Interviewer: The target is RNA 2',3'-cyclic phosphodiesterase from Pseudomonadaceae: MIDNTLRLFFALPCPPEQAAAICAWRDDQAIDGRAVPQDNLHLPLAFLGAQPREHLDALLQMAATVHAEAFSLTLDRLTTIGKGFICLQPASTPPALLQLVEALSERLAALGVVLDCRPFLPHLTLSRQARSRAQQSAPDFTWHVDRFVLYRSVNTADGVRYDELGSWPLLP

The starting minibinder is: GLSDAEIDRLVERILRELGLAGPEATPEEVEERKEVLHFLLRYAPEEVLELAERLARAGAENAWDVIAEFYERVRARLR

Folding the sequences together gives this model.
């Protein structure tokens, strides 16, 4: 049976060497819960929910029209968001990141995608269902962000997998 | 079994009825909740009755803890 819907979101991928460093750092802290697998680390930009498969081409074409500047991202705060989401956040949010999210949100709304109206809160989730955290060292993870990605979220028997459906460069 | 589209519609309904998609949740919390429910409905439909019974007893404030416990149990079984 061909799947007629795709669970989609836009995100910043975490580069492999930073993802490995973040996981190593996380393992040295007293953080419980369900750890996010290294391959799944990311910073979400917009959640699209379940979209009809036939909408995918329009979404890919729209993403290619986004022209936002590349930026340096530093994840240097450990925090709890909501109930049990232990996350890294930037103490200083790059203005270009906010501009990227705004450009995506405007274009998604123009395509009729219903989006959350709450203010954007940049974060990279480390663990879910956590009941405690104790920080042993300060996080300090920096990389140059030069692209954003459309991911499809796929449940498997071993957990969720994120399939990259498209990638778009940011302006140097 | 149910198609992914049917499961997605059911997930949306369950979240609304349990109050798990309201403004008190962050967008990522809502997306994780959709992911978890989708997994349970796809990989453990036979446990739906027990889940429903426990949700009825747990009340709204504990509903997610019950669902998360079922998620971890099913994941452990499938490994």
């Amino acid at each position: 049976m061909i799947d007629n819907t795709l669970r989609l979101f836009f995100a910043l991928p975490c580069p492999p060497e930073q993802a490995a460093a973040i996981c190593a750092w996380r393992d040295d802290q007293a953080i419980d819960g369900r750890a996010v697998p290294q391959d799944n680390l990311h910073l979400p930009l917009a959640f699209l929910g379940a979209q009809p498969r036939e909408h995918l081409d329009a979404l890919l074409q729209m993403a290619a029209t986004v022209h936002a500047e590349a930026f340096s991202l530093t994840l240097d705060r450990l925090t709890t968001i909501g109930k049990g989401f232990i996350c890294l956040q930037p103490a200083s949010t790059p203005p270009a990141l906010l501009q990227l999210v705004e450009a995506l949100s405007e274009r998604l709304a123009a395509l009729g995608v219903v989006l959350d109206c709450r203010p954007f809160l940049p974060h990279l989730t480390l663990s879910r269902q956590a009941r405690s955290r104790a920080q042993q060292s300060a996080p300090d993870f920096t990389w140059h962000v030069d692209r954003f990605v459309l991911y499809r979220s796929v449940n498997t028997a071993d957990g969720v997998r994120y399939d990259e459906l498209g990638s778009w460069p940011l302006l140097p | 079994g149910l198609s992914d589209a049917e499961i997605d519609r059911l997930v949306e309904r369950i979240l609304r009825e349990l109050g798990l998609a309201g403004p008190e949740a962050t967008p990522e919390e809502v997306e994780e909740r959709k992911e978890v429910l989708h997994f349970l409905l796809r990989y453990a439909p036979e446990e739906v009755l027990e889940l429903a019974e426990r949700l009825a007893r747990a009340g709204a404030e504990n509903a997610w803890d019950v669902i998360a416990e079922f998620y971890e149990r099913v994941r452990a079984r499938l490994r």

Designer: Every structure and binding outcome here is computed rather than measured.

Interviewer: What does V36D/Y71R do to the binder?

Designer: Val36 has no steady target contact, while Tyr71 rests against the target's Arg34. Predicted binding is reduced, so the starting design remains the current lead. Asp36 forms a salt bridge with that arginine, but Arg71 puts a positive charge beside it, and binder Phe39 loses its contacts. Repulsion may outweigh the new bridge.

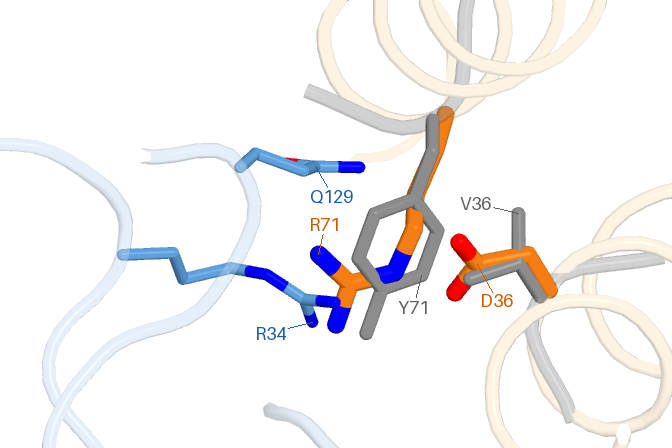
Y71R and V36D near target Arg34 and Gln129, with old side chains gray, new ones orange and target residues blue. The close-ups each come from a single predicted structure, whose polar contacts are dashed; the text counts only contacts that most of the models share.

Interviewer: And A25E/V36F?

Designer: Ala25, in a loop, hydrogen-bonds through its backbone to target Arg118, while Val36 lacks a steady partner. The predicted effect is strongly negative. Glu25 keeps the backbone bond and Phe36 reaches target Arg34, while binder Tyr43 loses packing against target Asn155. These contacts don't explain so large a drop.

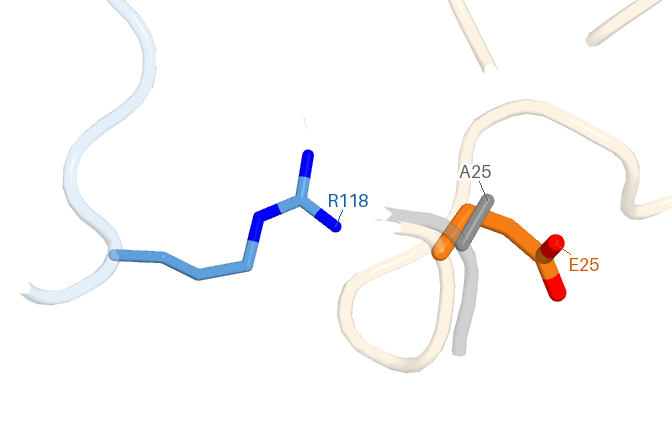
A25E beside target Arg118.

Interviewer: What about D8N/P27Q/E32Y?

Designer: Asp8, in helix 1, bonds to target Thr5 and Arg7 and touches Ala50. In helix 2, Pro27 meets target Phe47, Asp116 and Arg118, and Glu32 pairs with target Arg34 while lying against Phe85 and Arg128. Predicted affinity increases, making this mutant the current lead.

Asn8 keeps only the Ala50 contact, and Gln27 lets go of Arg118. Tyr32 gives up the salt bridge but keeps the packing and hydrogen-bonds to target Gln129, as binder Glu72 now does too. A ring with a polar tip plausibly suits this patch, though the three changes share the credit.

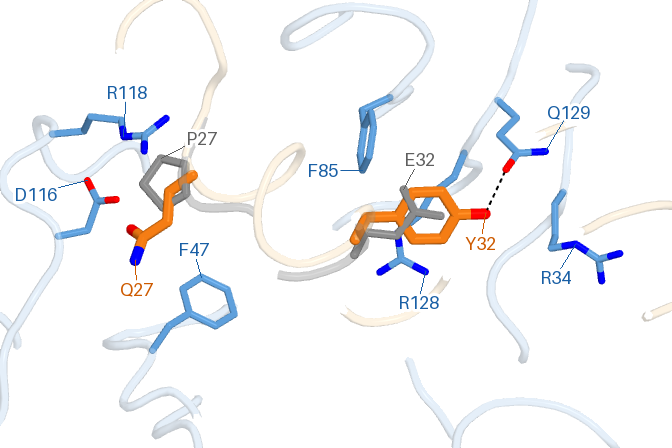
E32Y and P27Q with target Arg34, Phe47, Phe85, Asp116, Arg118, Arg128 and Gln129.

Interviewer: How does Q27P/Y32D/Y43H fare?

Designer: Gln27 touches target Phe47 and Asp116, Tyr32 occupies the patch just described, and Tyr43 lies along target residues 155 to 157, bonding to the backbone. This mutant is predicted to bind worse, and the pose shifts. Pro27 keeps both partners and Asp32 bonds to target Arg34 and Gln129, but His43 only grazes target Ala157. Losing both tyrosines may cost more than the salt bridge returns.

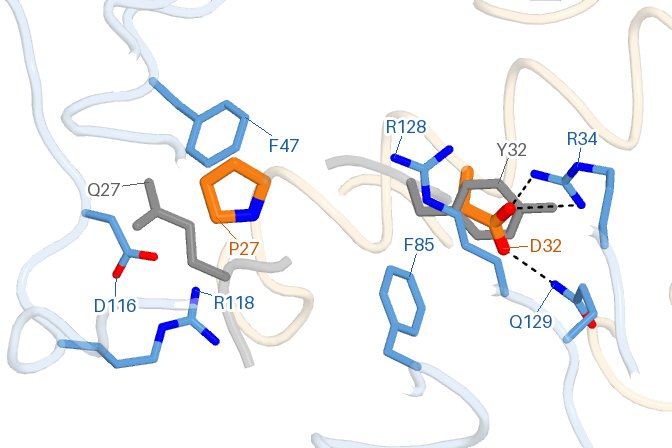
Y32D and Q27P with target Arg34, Phe47, Phe85, Asp116, Arg118, Arg128 and Gln129.

Interviewer: What happens with E31S?

Designer: Glu31, in helix 2, leans on target Phe47. Predicted binding is essentially unchanged, and the current lead stays. Serine still touches that ring, while bonds elsewhere come and go, so the long acidic side chain seems dispensable.

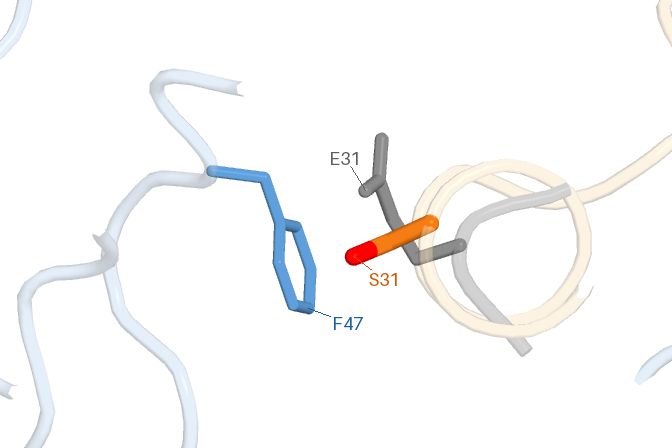
E31S beside target Phe47.

Interviewer: And D4E/Y32E?

Designer: Asp4, in helix 1, sits against the similarly charged target Asp3, and Tyr32 bonds to target Gln129. Predicted affinity decreases. Glu4 keeps the same acidic neighbour. Glu32 forms salt bridges with target Arg34 and Arg128, but Gln129 loses its bonds to binder positions 32 and 72, which may be the cost.

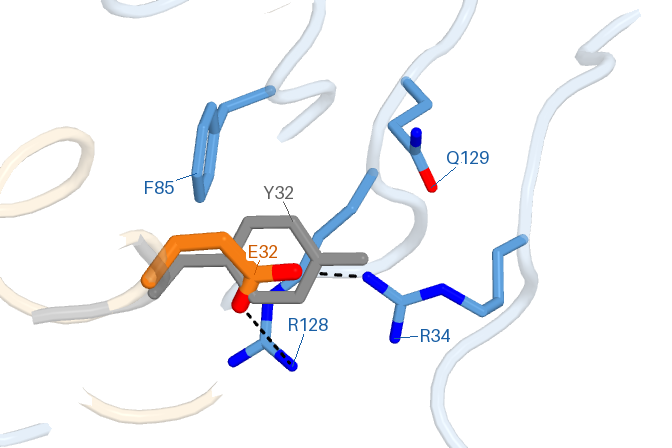
Y32E among target Arg34, Phe85, Arg128 and Gln129.

Interviewer: What does A25S/Q27E/F39L give?

Designer: Ala25 bonds to target Arg118, Gln27 meets target Phe47 and Asp116, and Phe39, in helix 2, covers target Asn155 and Ala157. In the predictions, this scores far below the current lead. Ser25 keeps the backbone bond. Glu27 bonds to Phe47's backbone but brings negative charge close to Asp116, and Leu39 hardly reaches the target. Repulsion and lost packing could both contribute.

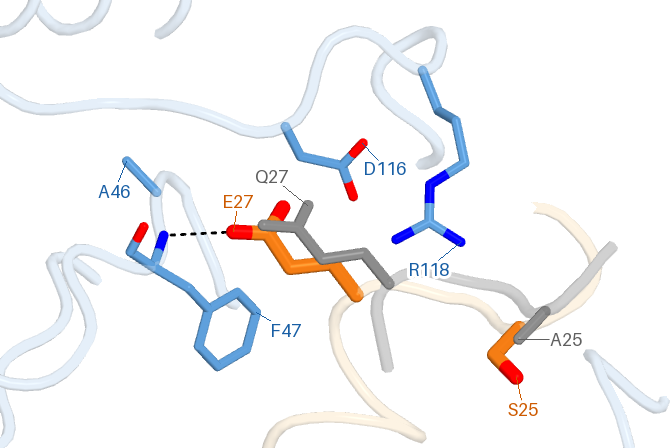
Q27E and A25S with target Ala46, Phe47, Asp116 and Arg118.

Interviewer: What about Y32E alone?

Designer: Tyr32 lies against target Phe85, Arg128 and Gln129. The predicted effect is negative. Glutamate again bridges to target Arg34 and Arg128, and again the Gln129 bonds disappear. With the change isolated, tyrosine's ring and hydrogen bond appear more valuable than the charge pairs, perhaps because exposed salt bridges compete with water.

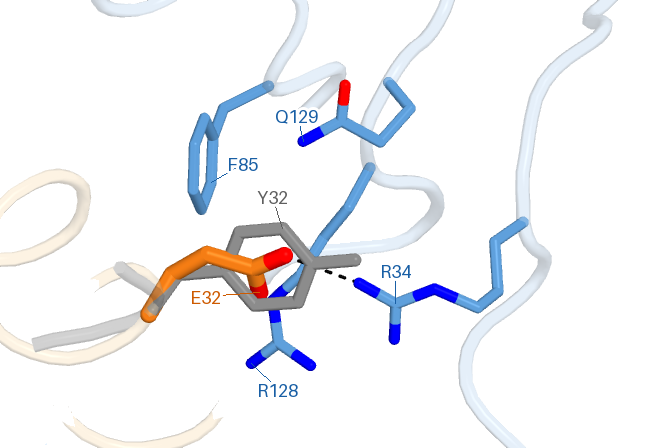
Y32E with target Arg34, Phe85, Arg128 and Gln129.

Interviewer: And Y32Q/E72Y?

Designer: Both old residues bond to target Gln129, and Glu72, in helix 4, also pairs with target Arg34. Predicted binding is reduced. Gln32 loses touch with Gln129, while Tyr72 keeps its hydrogen bond but cannot form the salt bridge. Either loss could matter.

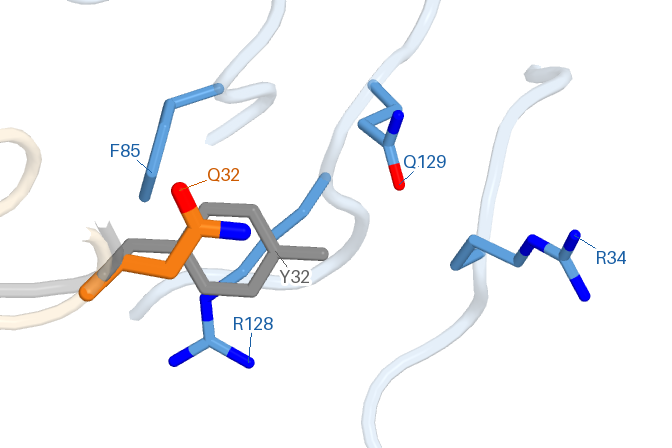
Y32Q near target Arg34, Phe85, Arg128 and Gln129.

Interviewer: How does F39V do?

Designer: Phe39 spans target Asn155 and Ala157. Predicted affinity decreases sharply. Val39 reaches only Asn155, and new bonds from binder Arg75 to the nearby target backbone don't compensate. Valine is probably too short to cover this surface, and its branching also suits a helix poorly.

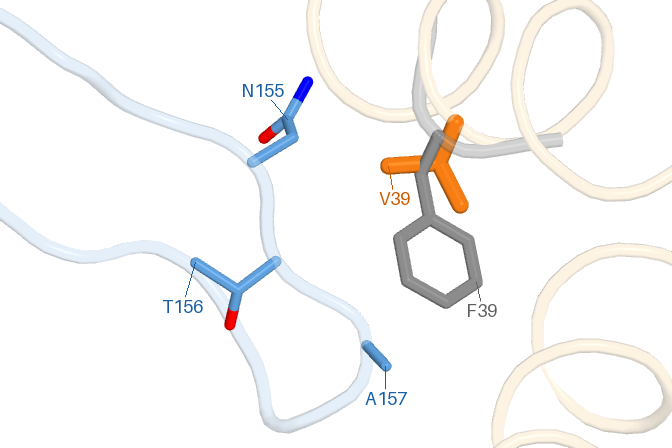
F39V beside target Asn155, Thr156 and Ala157.

Interviewer: What comes of D4E/W64F?

Designer: Asp4 touches target Asp3, and Trp64, in helix 4, makes no lasting target contact. This mutant is predicted to bind better and becomes the current lead. Glu4 stays beside Asp3, while Phe64 settles against target Lys83, Gly84 and Gln129, and binder Ala68 also reaches that glutamine. The smaller ring may fit these loops more closely, although neither change is tested alone.

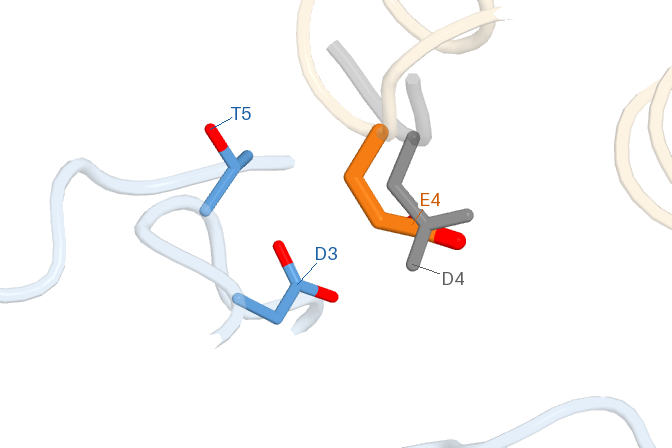
D4E near target Asp3 and Thr5.

Interviewer: And E28I?

Designer: Glu28, early in helix 2, touches target Phe85 and hydrogen-bonds to target His123. The predicted effect is positive, and the change joins the current lead. Ile28 loses the bond, keeps both neighbours and adds target Ile81. This largely hydrophobic site probably prefers a nonpolar side chain to a charge that must shed water.

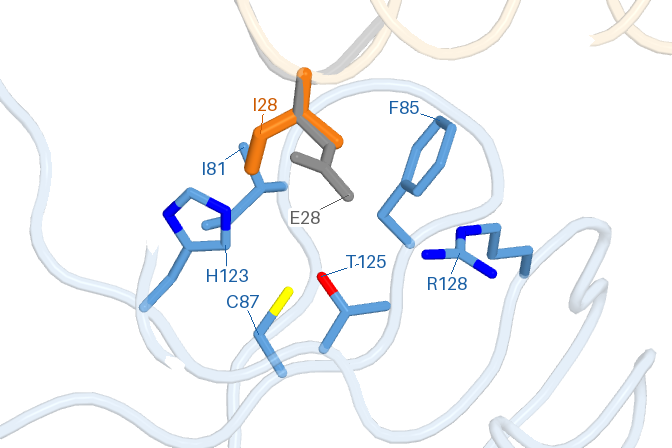
E28I among target Ile81, Phe85, Cys87, His123, Thr125 and Arg128.

Interviewer: What does E4Y/F64L do?

Designer: Glu4 adjoins target Asp3, and Phe64 now contacts target Lys83, Gly84, Gln129 and Arg131. Predicted binding is greatly reduced. Tyr4 keeps its contact without the charge conflict, but Leu64 retains only Lys83 and Gln129. Lost ring coverage is a plausible cause, though Tyr4 may contribute.

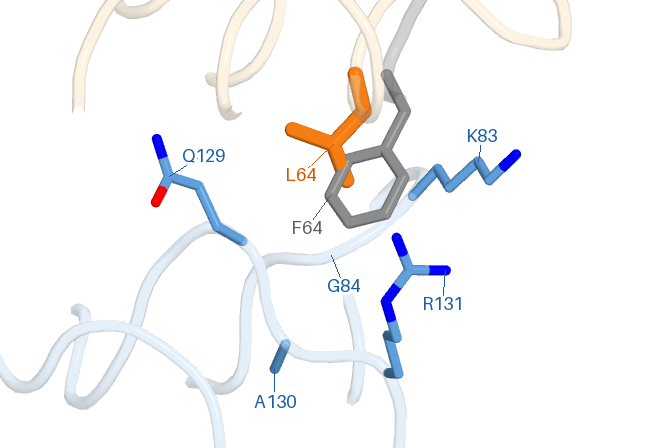
F64L with target Lys83, Gly84, Gln129, Ala130 and Arg131.

Interviewer: How about Y43F?

Designer: Tyr43, in helix 2, now rests on target Thr156 and Ala157, bonding to the latter's backbone. Predicted affinity stays about the same, so tyrosine is kept. Phe43 lacks the bond but lies along target Asn155, Thr156 and Ala157, suggesting that the ring matters more than the hydroxyl.

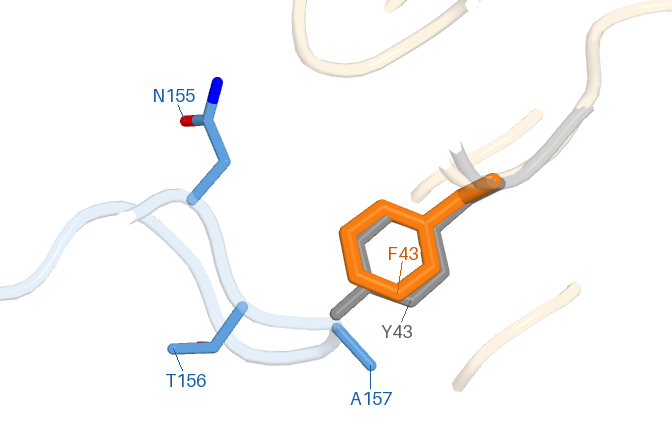
Y43F beside target Asn155, Thr156 and Ala157.

Interviewer: And E29D/E31I/R75Q?

Designer: Glu29, in helix 2, touches target Gly82 and Phe85 and bonds to Lys83's backbone. Glu31 meets target Phe47. Arg75, in helix 4, bonds to the backbone of target Asp158 and sits near target Arg34. The mutant scores below the current lead in the predictions. Asp29 loses Phe85, Ile31 keeps Phe47, and Gln75 merely brushes the target. Binder Glu72 also loses its salt bridge. Shorter reach at positions 29 and 75 may be responsible.

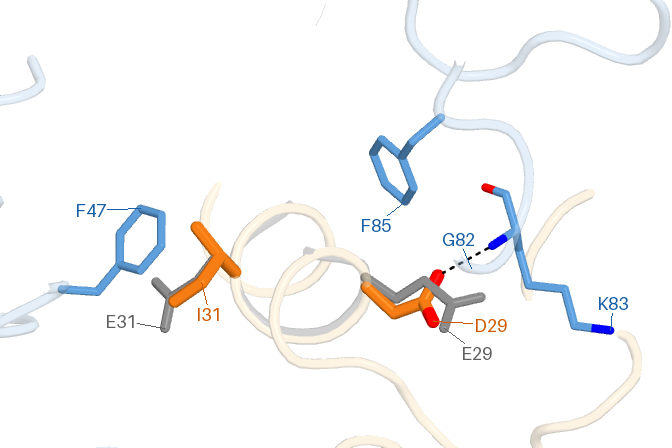
E29D and E31I with target Phe47, Gly82, Lys83 and Phe85.

Interviewer: What happens with T26I/Y32W?

Designer: Thr26, in a loop, touches target Ile81, and Tyr32 contacts target Phe85, Arg128 and Gln129. This mutant is predicted to bind worse. Ile26 makes only glancing contacts, and Trp32 loses Arg128 and the hydrogen bond to Gln129. A ring alone may not suffice there, though the two effects can't be separated.

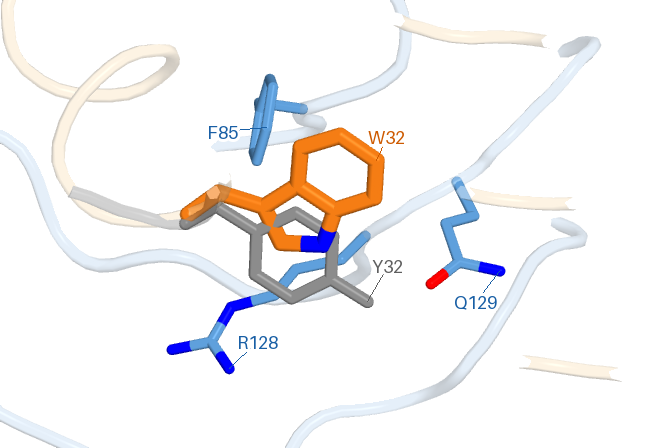
Y32W near target Phe85, Arg128 and Gln129.

Interviewer: Which design is best overall?

Designer: The one carrying D4E/D8N/P27Q/E28I/E32Y/W64F. It is predicted to bind far better than the start, with a confidently modelled interface: GLSEAEINRLVERILRELGLAGPEATQIEVEYRKEVLHFLLRYAPEEVLELAERLARAGAENAFDVIAEFYERVRARLR

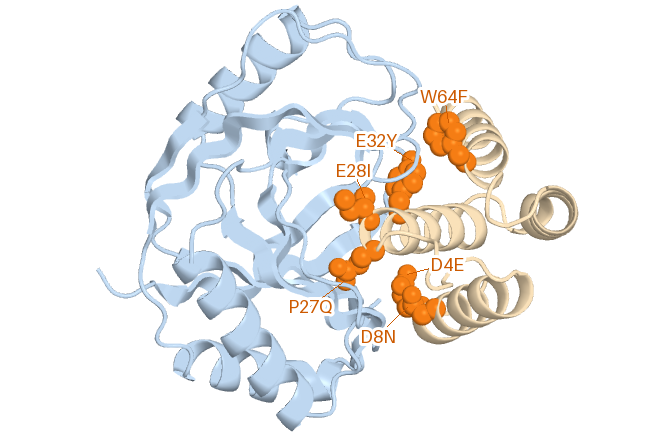
The final complex, with the target pale blue, the binder pale orange and side chains that differ from the start as orange spheres.

Interviewer: So what does this target want from a binder?

Designer: The predictions favor well-fitted nonpolar and aromatic side chains along helix 2. Single changes support isoleucine at 28 against target Ile81, Phe85 and His123, tyrosine at 32 against target Phe85, Arg128 and Gln129, and phenylalanine at 39 against target Asn155. Position 43 accepts tyrosine or phenylalanine, and 31 tolerates serine.

Less directly, since these were changed only in combination, they favor phenylalanine at 64 against the target loops bearing Lys83 and Gln129, glutamate at 29 reaching target Phe85, and glutamate at 72 linking target Arg34 and Gln129.

They disfavor smaller aliphatic residues at 39 and probably 64, and possibly like charges beside target Arg34 or Asp116. They also argue against trading the binder's Tyr32 for an acid, even though it forms salt bridges with the target's arginines.